Designing a minibinder for a Thermoleophilia glutaredoxin family protein

The target is a glutaredoxin family protein from a Thermoleophilia bacterium.

Target sequence: MPESPLLTVYTAHNCSLCDDVREVLEPLAPELSLRVEWVHIDGDPELEARWREQIPVGVLEGRRVFKYRVNEHQLRLRIARLRGNP

Starting binder: MSVRAKIAVIERALRRLIEAGRVDASRLSREEQAVFRSLSKEEMKEVRRALGLRLKRAYYEIMRQVASPEQERQLNRASDEVFEEELAREALQ

Modelled complex:
């Protein structure tokens, strides 16, 4: 794949679980050439209704890959699978 | 204490914290905190199964604050279940 994979993370202000996920992903994303889109749900009624009780939640190329906590090792494996690396 | 009794304590505590608008372990009694810390690997699975989404998110927030190193390892494994469930679903096609 010539394009870097996209991880969308639904997040909010004043969210300690979300902060923990950010701490894991910030150094990992450049290492893996992973694009991370942070979608803040604060104040958006549709996003709040959809995601408030599920954040932080990560969606990698359209598939949910974590909720509440992120496991770095498993994320690395999932990304490798998308790229066709065994 | 049975896991059913532990779940009841946890549910009541989490509902109280959510109603108060702050899910903070410092607002739990010593006895309540002891219940969270007492959860074994298998008991944490049972709690996760029993709690609805709102209580489940609050549960993870409290465990973030009080979990032992062993509990932390098990919580990390539990978050992988979303990942594992997706793979299993794909295999059933």
């Amino acid at each position: 794949m010539p394009e870097s994979p996209l991880l969308t993370v639904y997040t909010a202000h004043n969210c300690s679980l979300c902060d923990d996920v950010r701490e894991v992903l910030e150094p990992l994303a450049p290492e893996l050439s992973l694009r991370v889109e942070w979608v803040h749900i604060d104040g958006d009624p549709e996003l709040e209704a959809r995601w408030r009780e599920q954040i932080p939640v990560g969606v990698l190329e359209g598939r949910r890959v974590f909720k509440y906590r992120v496991n770095e090792h498993q994320l690395r494996l999932r990304i490798a699978r998308l790229r066709g690396n065994p | 204490m049975s896991v059913r009794a532990k779940i009841a304590v946890i549910e009541r505590a989490l509902r109280r914290l959510i109603e108060a608008g702050r899910v903070d372990a410092s607002r739990l009694s010593r006895e309540e905190q002891a219940v969270f810390r007492s959860l074994s690997k298998e008991e944490m699975k049972e709690v996760r199964r029993a709690l609805g989404l709102r209580l489940k998110r609050a549960y993870y927030e409290i465990m973030r604050q009080v979990a032992s190193p062993e509990q932390e390892r098990q919580l990390n494994r539990a978050s992988d279940e979303v990942f594992e469930e997706e793979l299993a679903r794909e295999a059933l096609q």

All structures and binding effects here are model predictions, and experiments could tell a different story.

Design 1. We begin with R64T, in helix 4 of the binder. In the starting design, our first parent, this arginine lies against target S16 and L17 and forms a salt bridge with D20. The replacement is computed to be unfavorable. Threonine gives up those contacts, which may explain the drop; its new hydrogen bond to target R69 apparently does not compensate here.

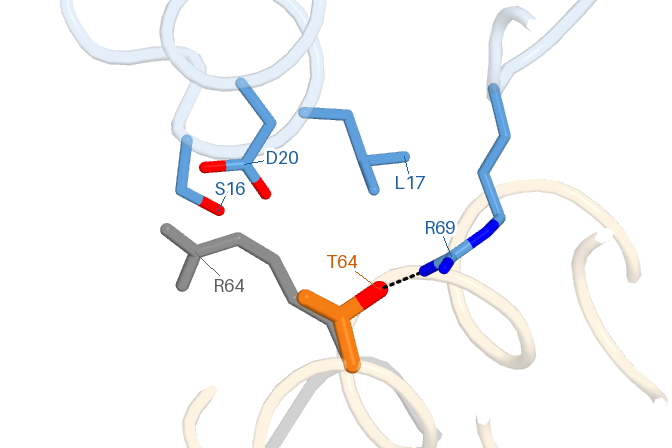
R64T with target S16, L17, D20 and R69, showing the old side chain in gray, the new one in orange and target residues in blue. Only one of the repeated predictions is pictured each time, with dashes for its possible hydrogen bonds; the text counts only contacts that most of the models share.

Design 2. Next is N76P+E86W, both in helix 5. Binder N76 hydrogen-bonds to target R69, and binder E86 pairs with target R64. The modelled interaction gets weaker. The binder sits differently, and neither new residue keeps a lasting contact. Proline tends to disrupt helices and tryptophan removes a complementary charge, so either could be responsible.

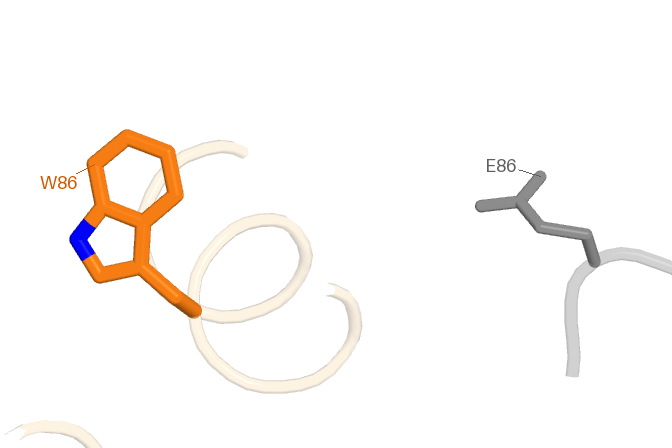
E86W, with the old binder superimposed on the new pose and no target residue near enough to draw.

Design 3. In R57H+E61I we return to helix 4. Binder R57 touches target E53 and Y68 and hydrogen-bonds to the I55 backbone, close to the like charge of target R52. Binder E61 only grazes target S16 and L17. Predicted binding is greatly reduced, and no reliable placement emerges. Histidine may be unable to reach the backbone, though we cannot separate the two replacements.

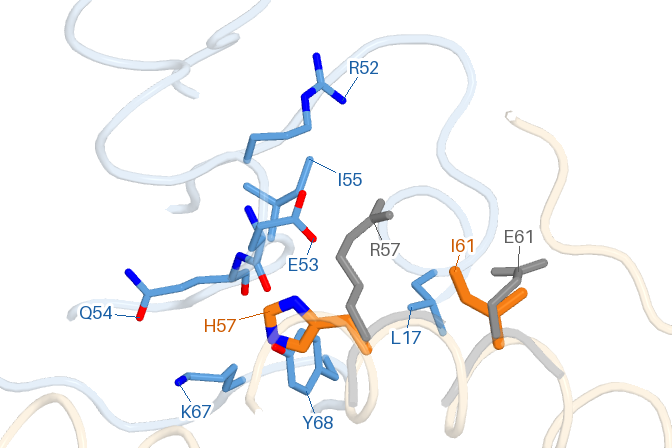
R57H+E61I overlaid on the parent's pose, near target L17, R52, E53, I55 and Y68.

Design 4. R54H+R57M changes two helix 4 arginines, both touching target E53, with R57 also bonded to the I55 backbone. This design is predicted to bind far more weakly, and its position on the target is uncertain. Methionine has length but cannot donate a side-chain hydrogen bond, a plausible cause, although the histidine may contribute.

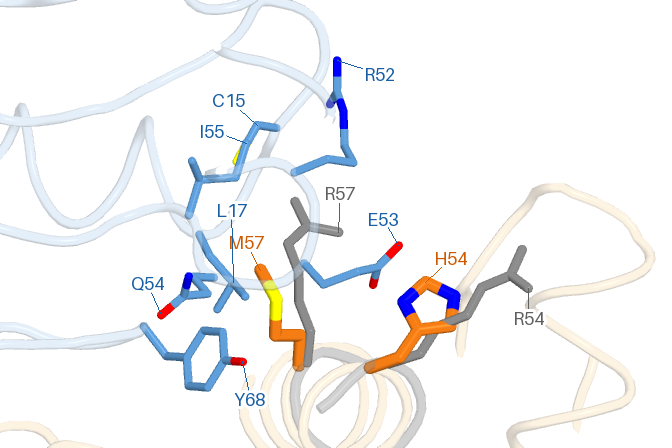
R54H+R57M overlaid on the parent's pose, near target R52, E53, I55 and Y68.

Design 5. E61T+S79W replaces a glutamate at the fringe of target S16 and L17 and a helix 5 serine resting against target R69. Predicted affinity is much lower. The binding arrangement shifts, leaving both new residues without persistent partners. Perhaps tryptophan is too large for the serine's space, but it is not tested alone.

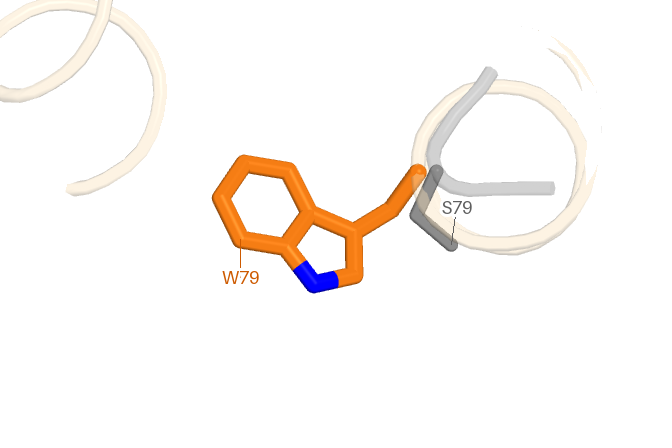
S79W, with the old binder superimposed on the new pose and no target residue within drawing range.

Design 6. Now consider R57Q by itself, changing the arginine that bonds to the target's I55 backbone beside target R52. Predicted binding is improved, and this becomes the parent. Glutamine keeps the contacts with E53, Y68 and I55 and adds a hydrogen bond to the R52 backbone. Its neutral amide probably satisfies this loop without bringing two positive charges together.

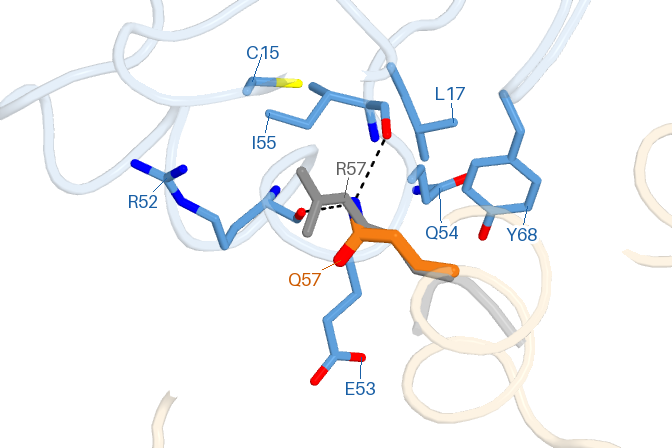
R57Q with target R52, E53, I55 and Y68.

Design 7. One position earlier, K56E reverses the charge of a binder lysine lying against target Y68. The modelled interaction gets stronger, so we carry E56 forward with Q57. Glutamate stays against Y68, hydrogen-bonds to it and forms a salt bridge with target K67. Binder D80 and E84 also gain polar contacts, while Q57 loses touch with target E53. Matching the charge of K67 is the likely benefit, even though binder R48 now lies near that lysine.

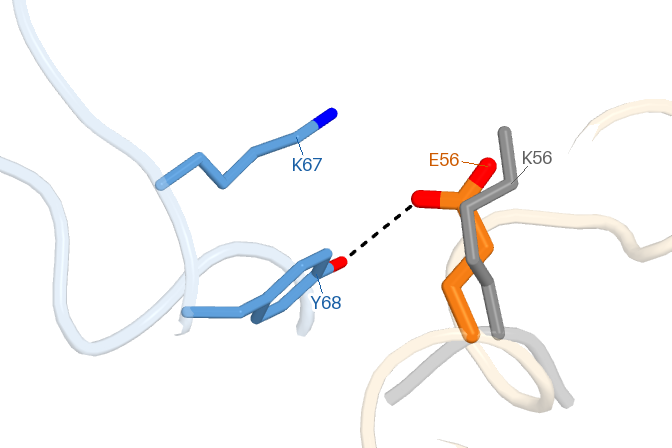
K56E with target K67 and Y68.

Design 8. Q57F puts an aromatic ring in place of the glutamine that touches target Y68 and bonds to the backbone of R52 and I55. The replacement is computed to be strongly unfavorable, and the complex cannot be modelled with confidence. Phenylalanine is bulky and has no side-chain donor, so it presumably leaves those backbone groups unsatisfied.

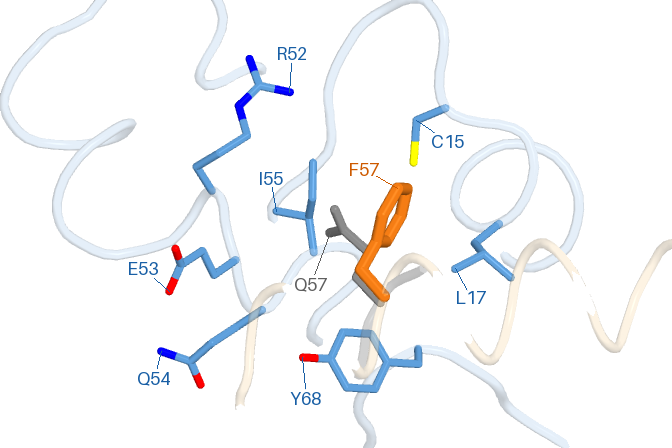
Q57F overlaid on the parent's pose, near target R52, E53, I55 and Y68.

Design 9. With E56L, leucine replaces the glutamate that engages target K67 and Y68. Predicted affinity is lower. Leucine still leans on Y68, but the hydrogen bond and salt bridge disappear, as does a salt bridge between binder E84 and target R81. Nonpolar contact with the tyrosine seems to supply only part of what glutamate offers.

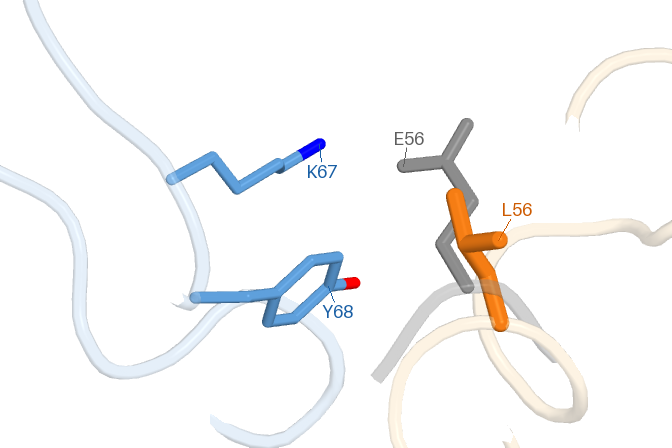
E56L with target K67 and Y68.

Design 10. Q57N+R64M shortens the binder amide that bonds to the target backbone and replaces the binder arginine paired with target D20. Predicted binding is sharply reduced, with no dependable model of the complex. Asparagine, one carbon shorter than glutamine, may fall short of the loop, but we cannot rule out an effect of the methionine.

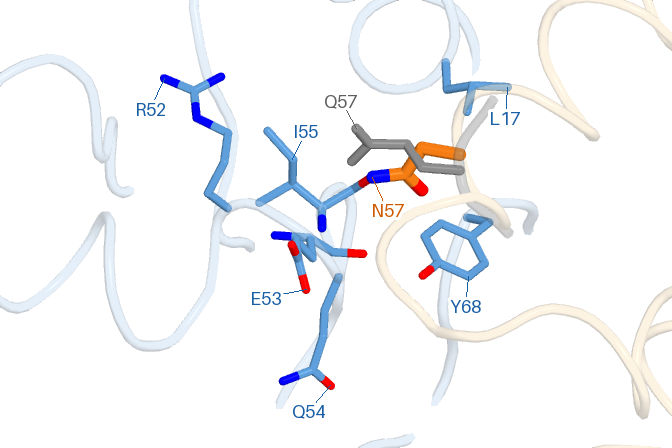
Q57N overlaid on the parent's pose, near target R52, E53, I55 and Y68.

Design 11. M44L+G52E changes a residue in binder helix 3 and a glycine in the loop that follows. Neither has a regular partner on the target. The design is predicted to bind more tightly and becomes the parent. The new residues make no lasting contacts either, and binder R54 loses its hold on target E53. The contacts do not explain this gain; an effect on the binder's own fold is possible.

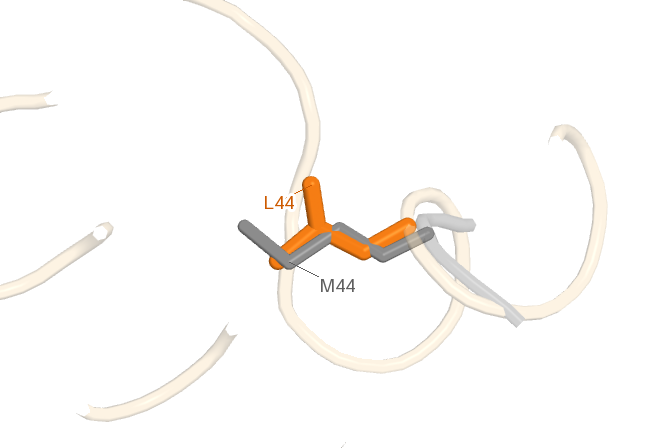
M44L, with no target residue close enough to show.

Design 12. E72D trims the helix 5 glutamate that forms a salt bridge with target R69. Predicted binding is essentially unchanged, and we keep the parent. Aspartate preserves the salt bridge, and its backbone also hydrogen-bonds to R69. Charge appears to matter more here than exact length.

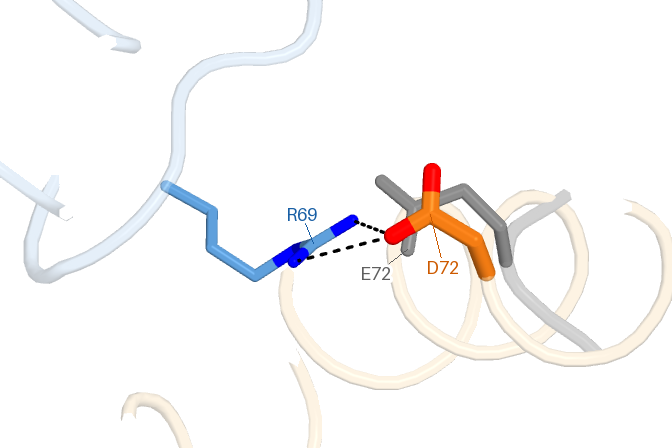
E72D with target R69.

Design 13. Q57L+L87F replaces the backbone-binding glutamine and a helix 5 leucine in faint contact with target R64 and R78. The modelled interaction gets much weaker. Leucine touches target E53 and Y68 but makes no hydrogen bonds, phenylalanine merely brushes target R64, and binder E86 loses its salt bridge to that arginine. The missing backbone bonds are a likely cause, though the replacements are not separated.

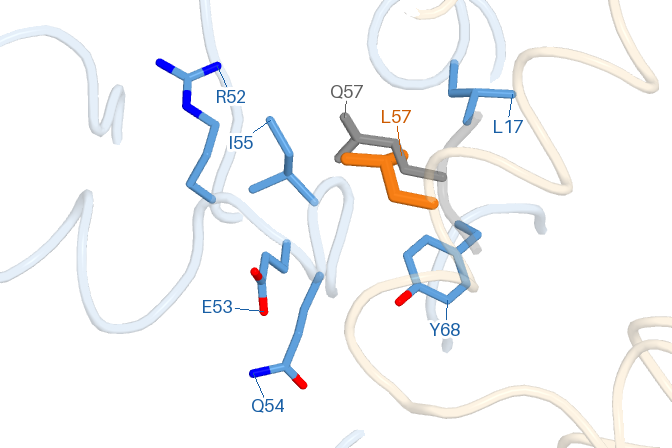
Q57L with target R52, E53, I55 and Y68.

Design 14. In E56Q+L75Y, we neutralize the binder's partner for target K67 and Y68 and enlarge a helix 5 leucine that rests on target R69. Predicted affinity is far lower. Q56 hydrogen-bonds to K67 and Y75 to R69, but binder Y60, F83 and E86 lose contacts with target R69, R78 and R64, respectively. The missing charge, the added bulk or both may unsettle the wider interface.

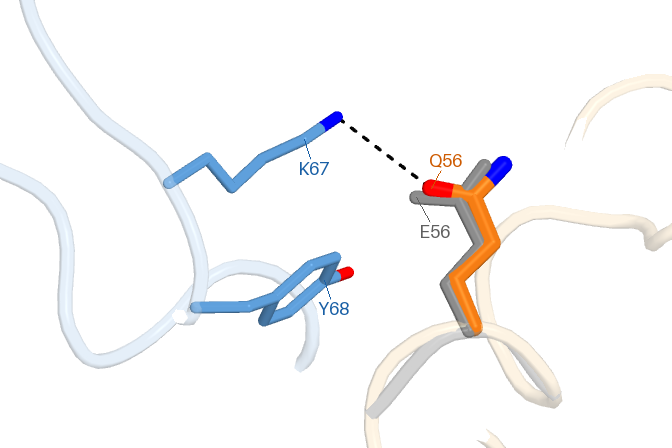
E56Q with target K67 and Y68.

Design 15. L53G+E86M removes a helix 4 side chain touching target E53, along with the binder glutamate that now bridges target R64 and K67. The pair is computed to be unfavorable. Glycine makes only glancing contact, methionine finds no stable partner, and binder E56 loses its bonds to target K67 and Y68. Lost charge pairing could explain this, as could a helix loosened by glycine.

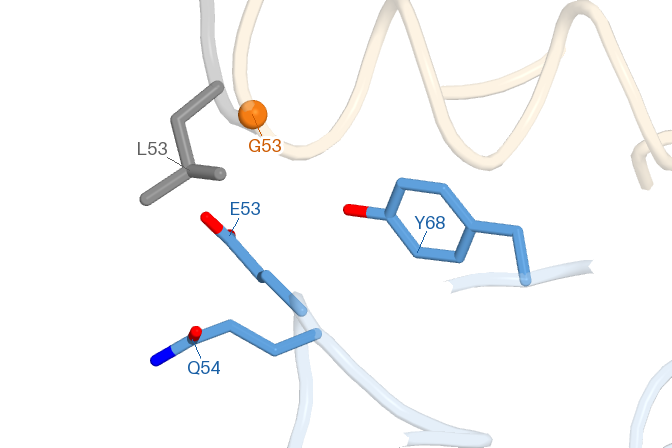
L53G with target E53, Q54 and Y68.

Design 16. Q57T places a short, branched polar residue where glutamine touches target Y68 and bonds to the R52 and I55 backbone. Predicted binding is greatly reduced. Threonine bonds to the backbone of E53 and I55, but the R52 and Y68 contacts vanish, and binder L75 leaves target R69. Hydrogen bonding alone seems insufficient: reach and geometry probably matter too.

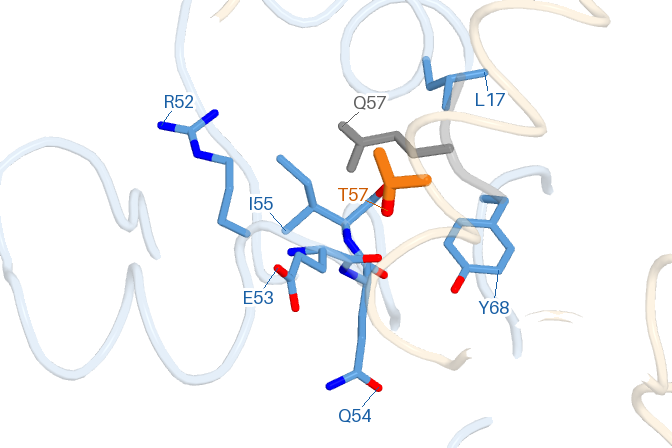
Q57T with target R52, E53, I55 and Y68.

Design 17. E86R reverses the binder charge that pairs with target R64 and K67. This design is predicted to bind much more weakly. The arginine holds no consistent contact, and nearby binder F83 comes away from target K67 and R78. Repulsion from this positive patch is the natural reading.

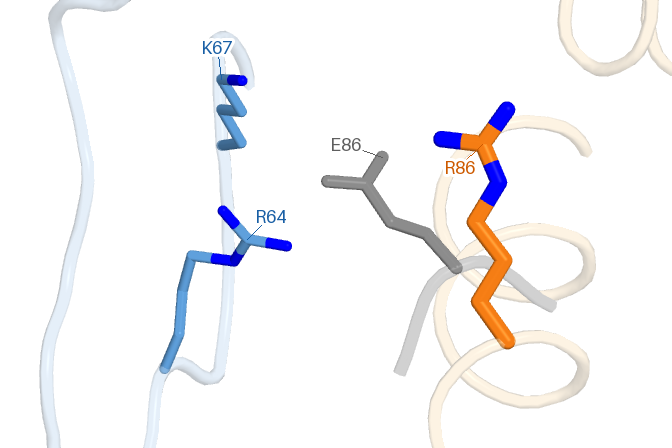
E86R with target R64 and K67.

Design 18. R54H+R64V changes two binder arginines, the first just skimming target E53 and the second contacting target S16, L17 and D20. Predicted affinity is about the same, so the parent stays. Histidine remains marginal, while valine meets target R69 and binder E61 settles against target L17. These contacts may offset the losses. Despite R64T in an earlier parent, the D20 salt bridge looks dispensable in this setting.

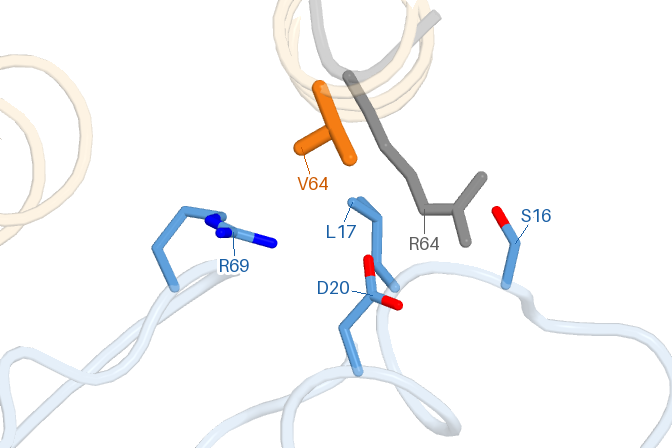
R64V with target S16, L17, D20 and R69.

Design 19. N76Y replaces the helix 5 asparagine that hydrogen-bonds to target R69. The change is computed to be strongly unfavorable. Tyrosine spreads over target R69, V70 and N71 without that bond, and binder R64 loses contact with target L17. The larger ring may displace the helices, so touching more of the target need not help.

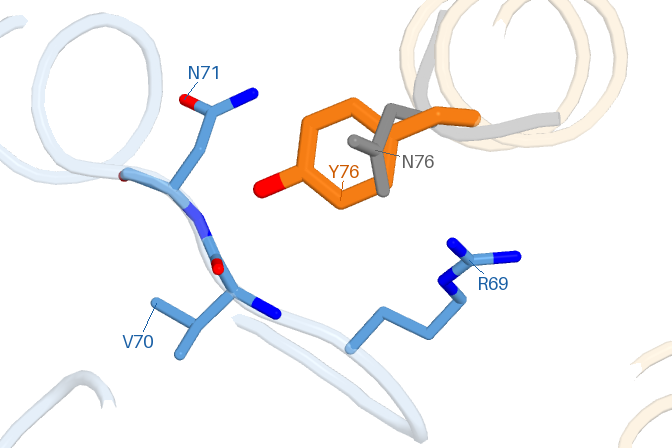
N76Y with target R69, V70 and N71.

The best overall is design 11, which carries M44L+G52E+K56E+R57Q. Its interface is modelled with confidence, and its predicted affinity is much higher than that of the starting binder.

Final binder: MSVRAKIAVIERALRRLIEAGRVDASRLSREEQAVFRSLSKEELKEVRRALELRLEQAYYEIMRQVASPEQERQLNRASDEVFEEELAREALQ

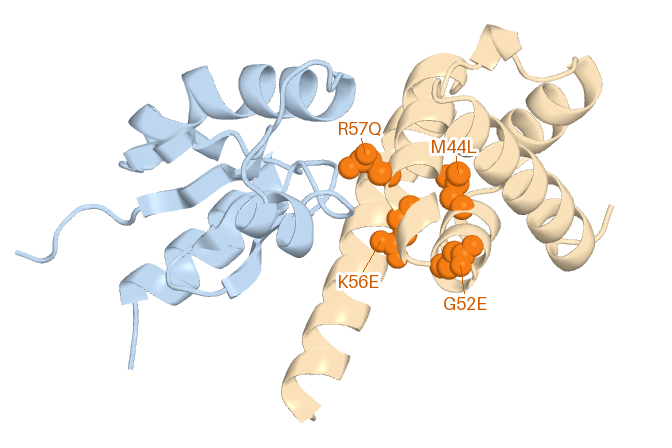
The final complex, with the target in pale blue, the binder in pale orange and side chains that differ from the start as orange spheres.

So what does this target want? The predictions favor a binder that presents helices 4 and 5 to the target's R52–I55 loop and to the largely positive stretch from R64 to R69. At binder position 57, they favor glutamine, a neutral hydrogen-bond donor long enough to reach the loop backbone. At 56, they favor glutamate, which serves both target K67 and Y68. Binder position 86 is best kept acidic, facing target R64 and K67, while either acid suits position 72, opposite target R69. Asparagine is preferred at 76. L44 and E52 are favored as a pair, for reasons the interface does not reveal.

Binder Y60, against target L17, Y68 and R69, and binder F83, across target R64–K67 and R78, provide broad aromatic contact, though neither is varied here. Binder positions 54 and 64 show some latitude. The predictions argue against aromatic or short side chains at 57, positive charge at 56 or 86, and tyrosine at 76. More tentatively, because these come only in paired replacements, they discourage aliphatic residues at 57, large rings at 75 and 79, and proline or glycine within the contacting helices.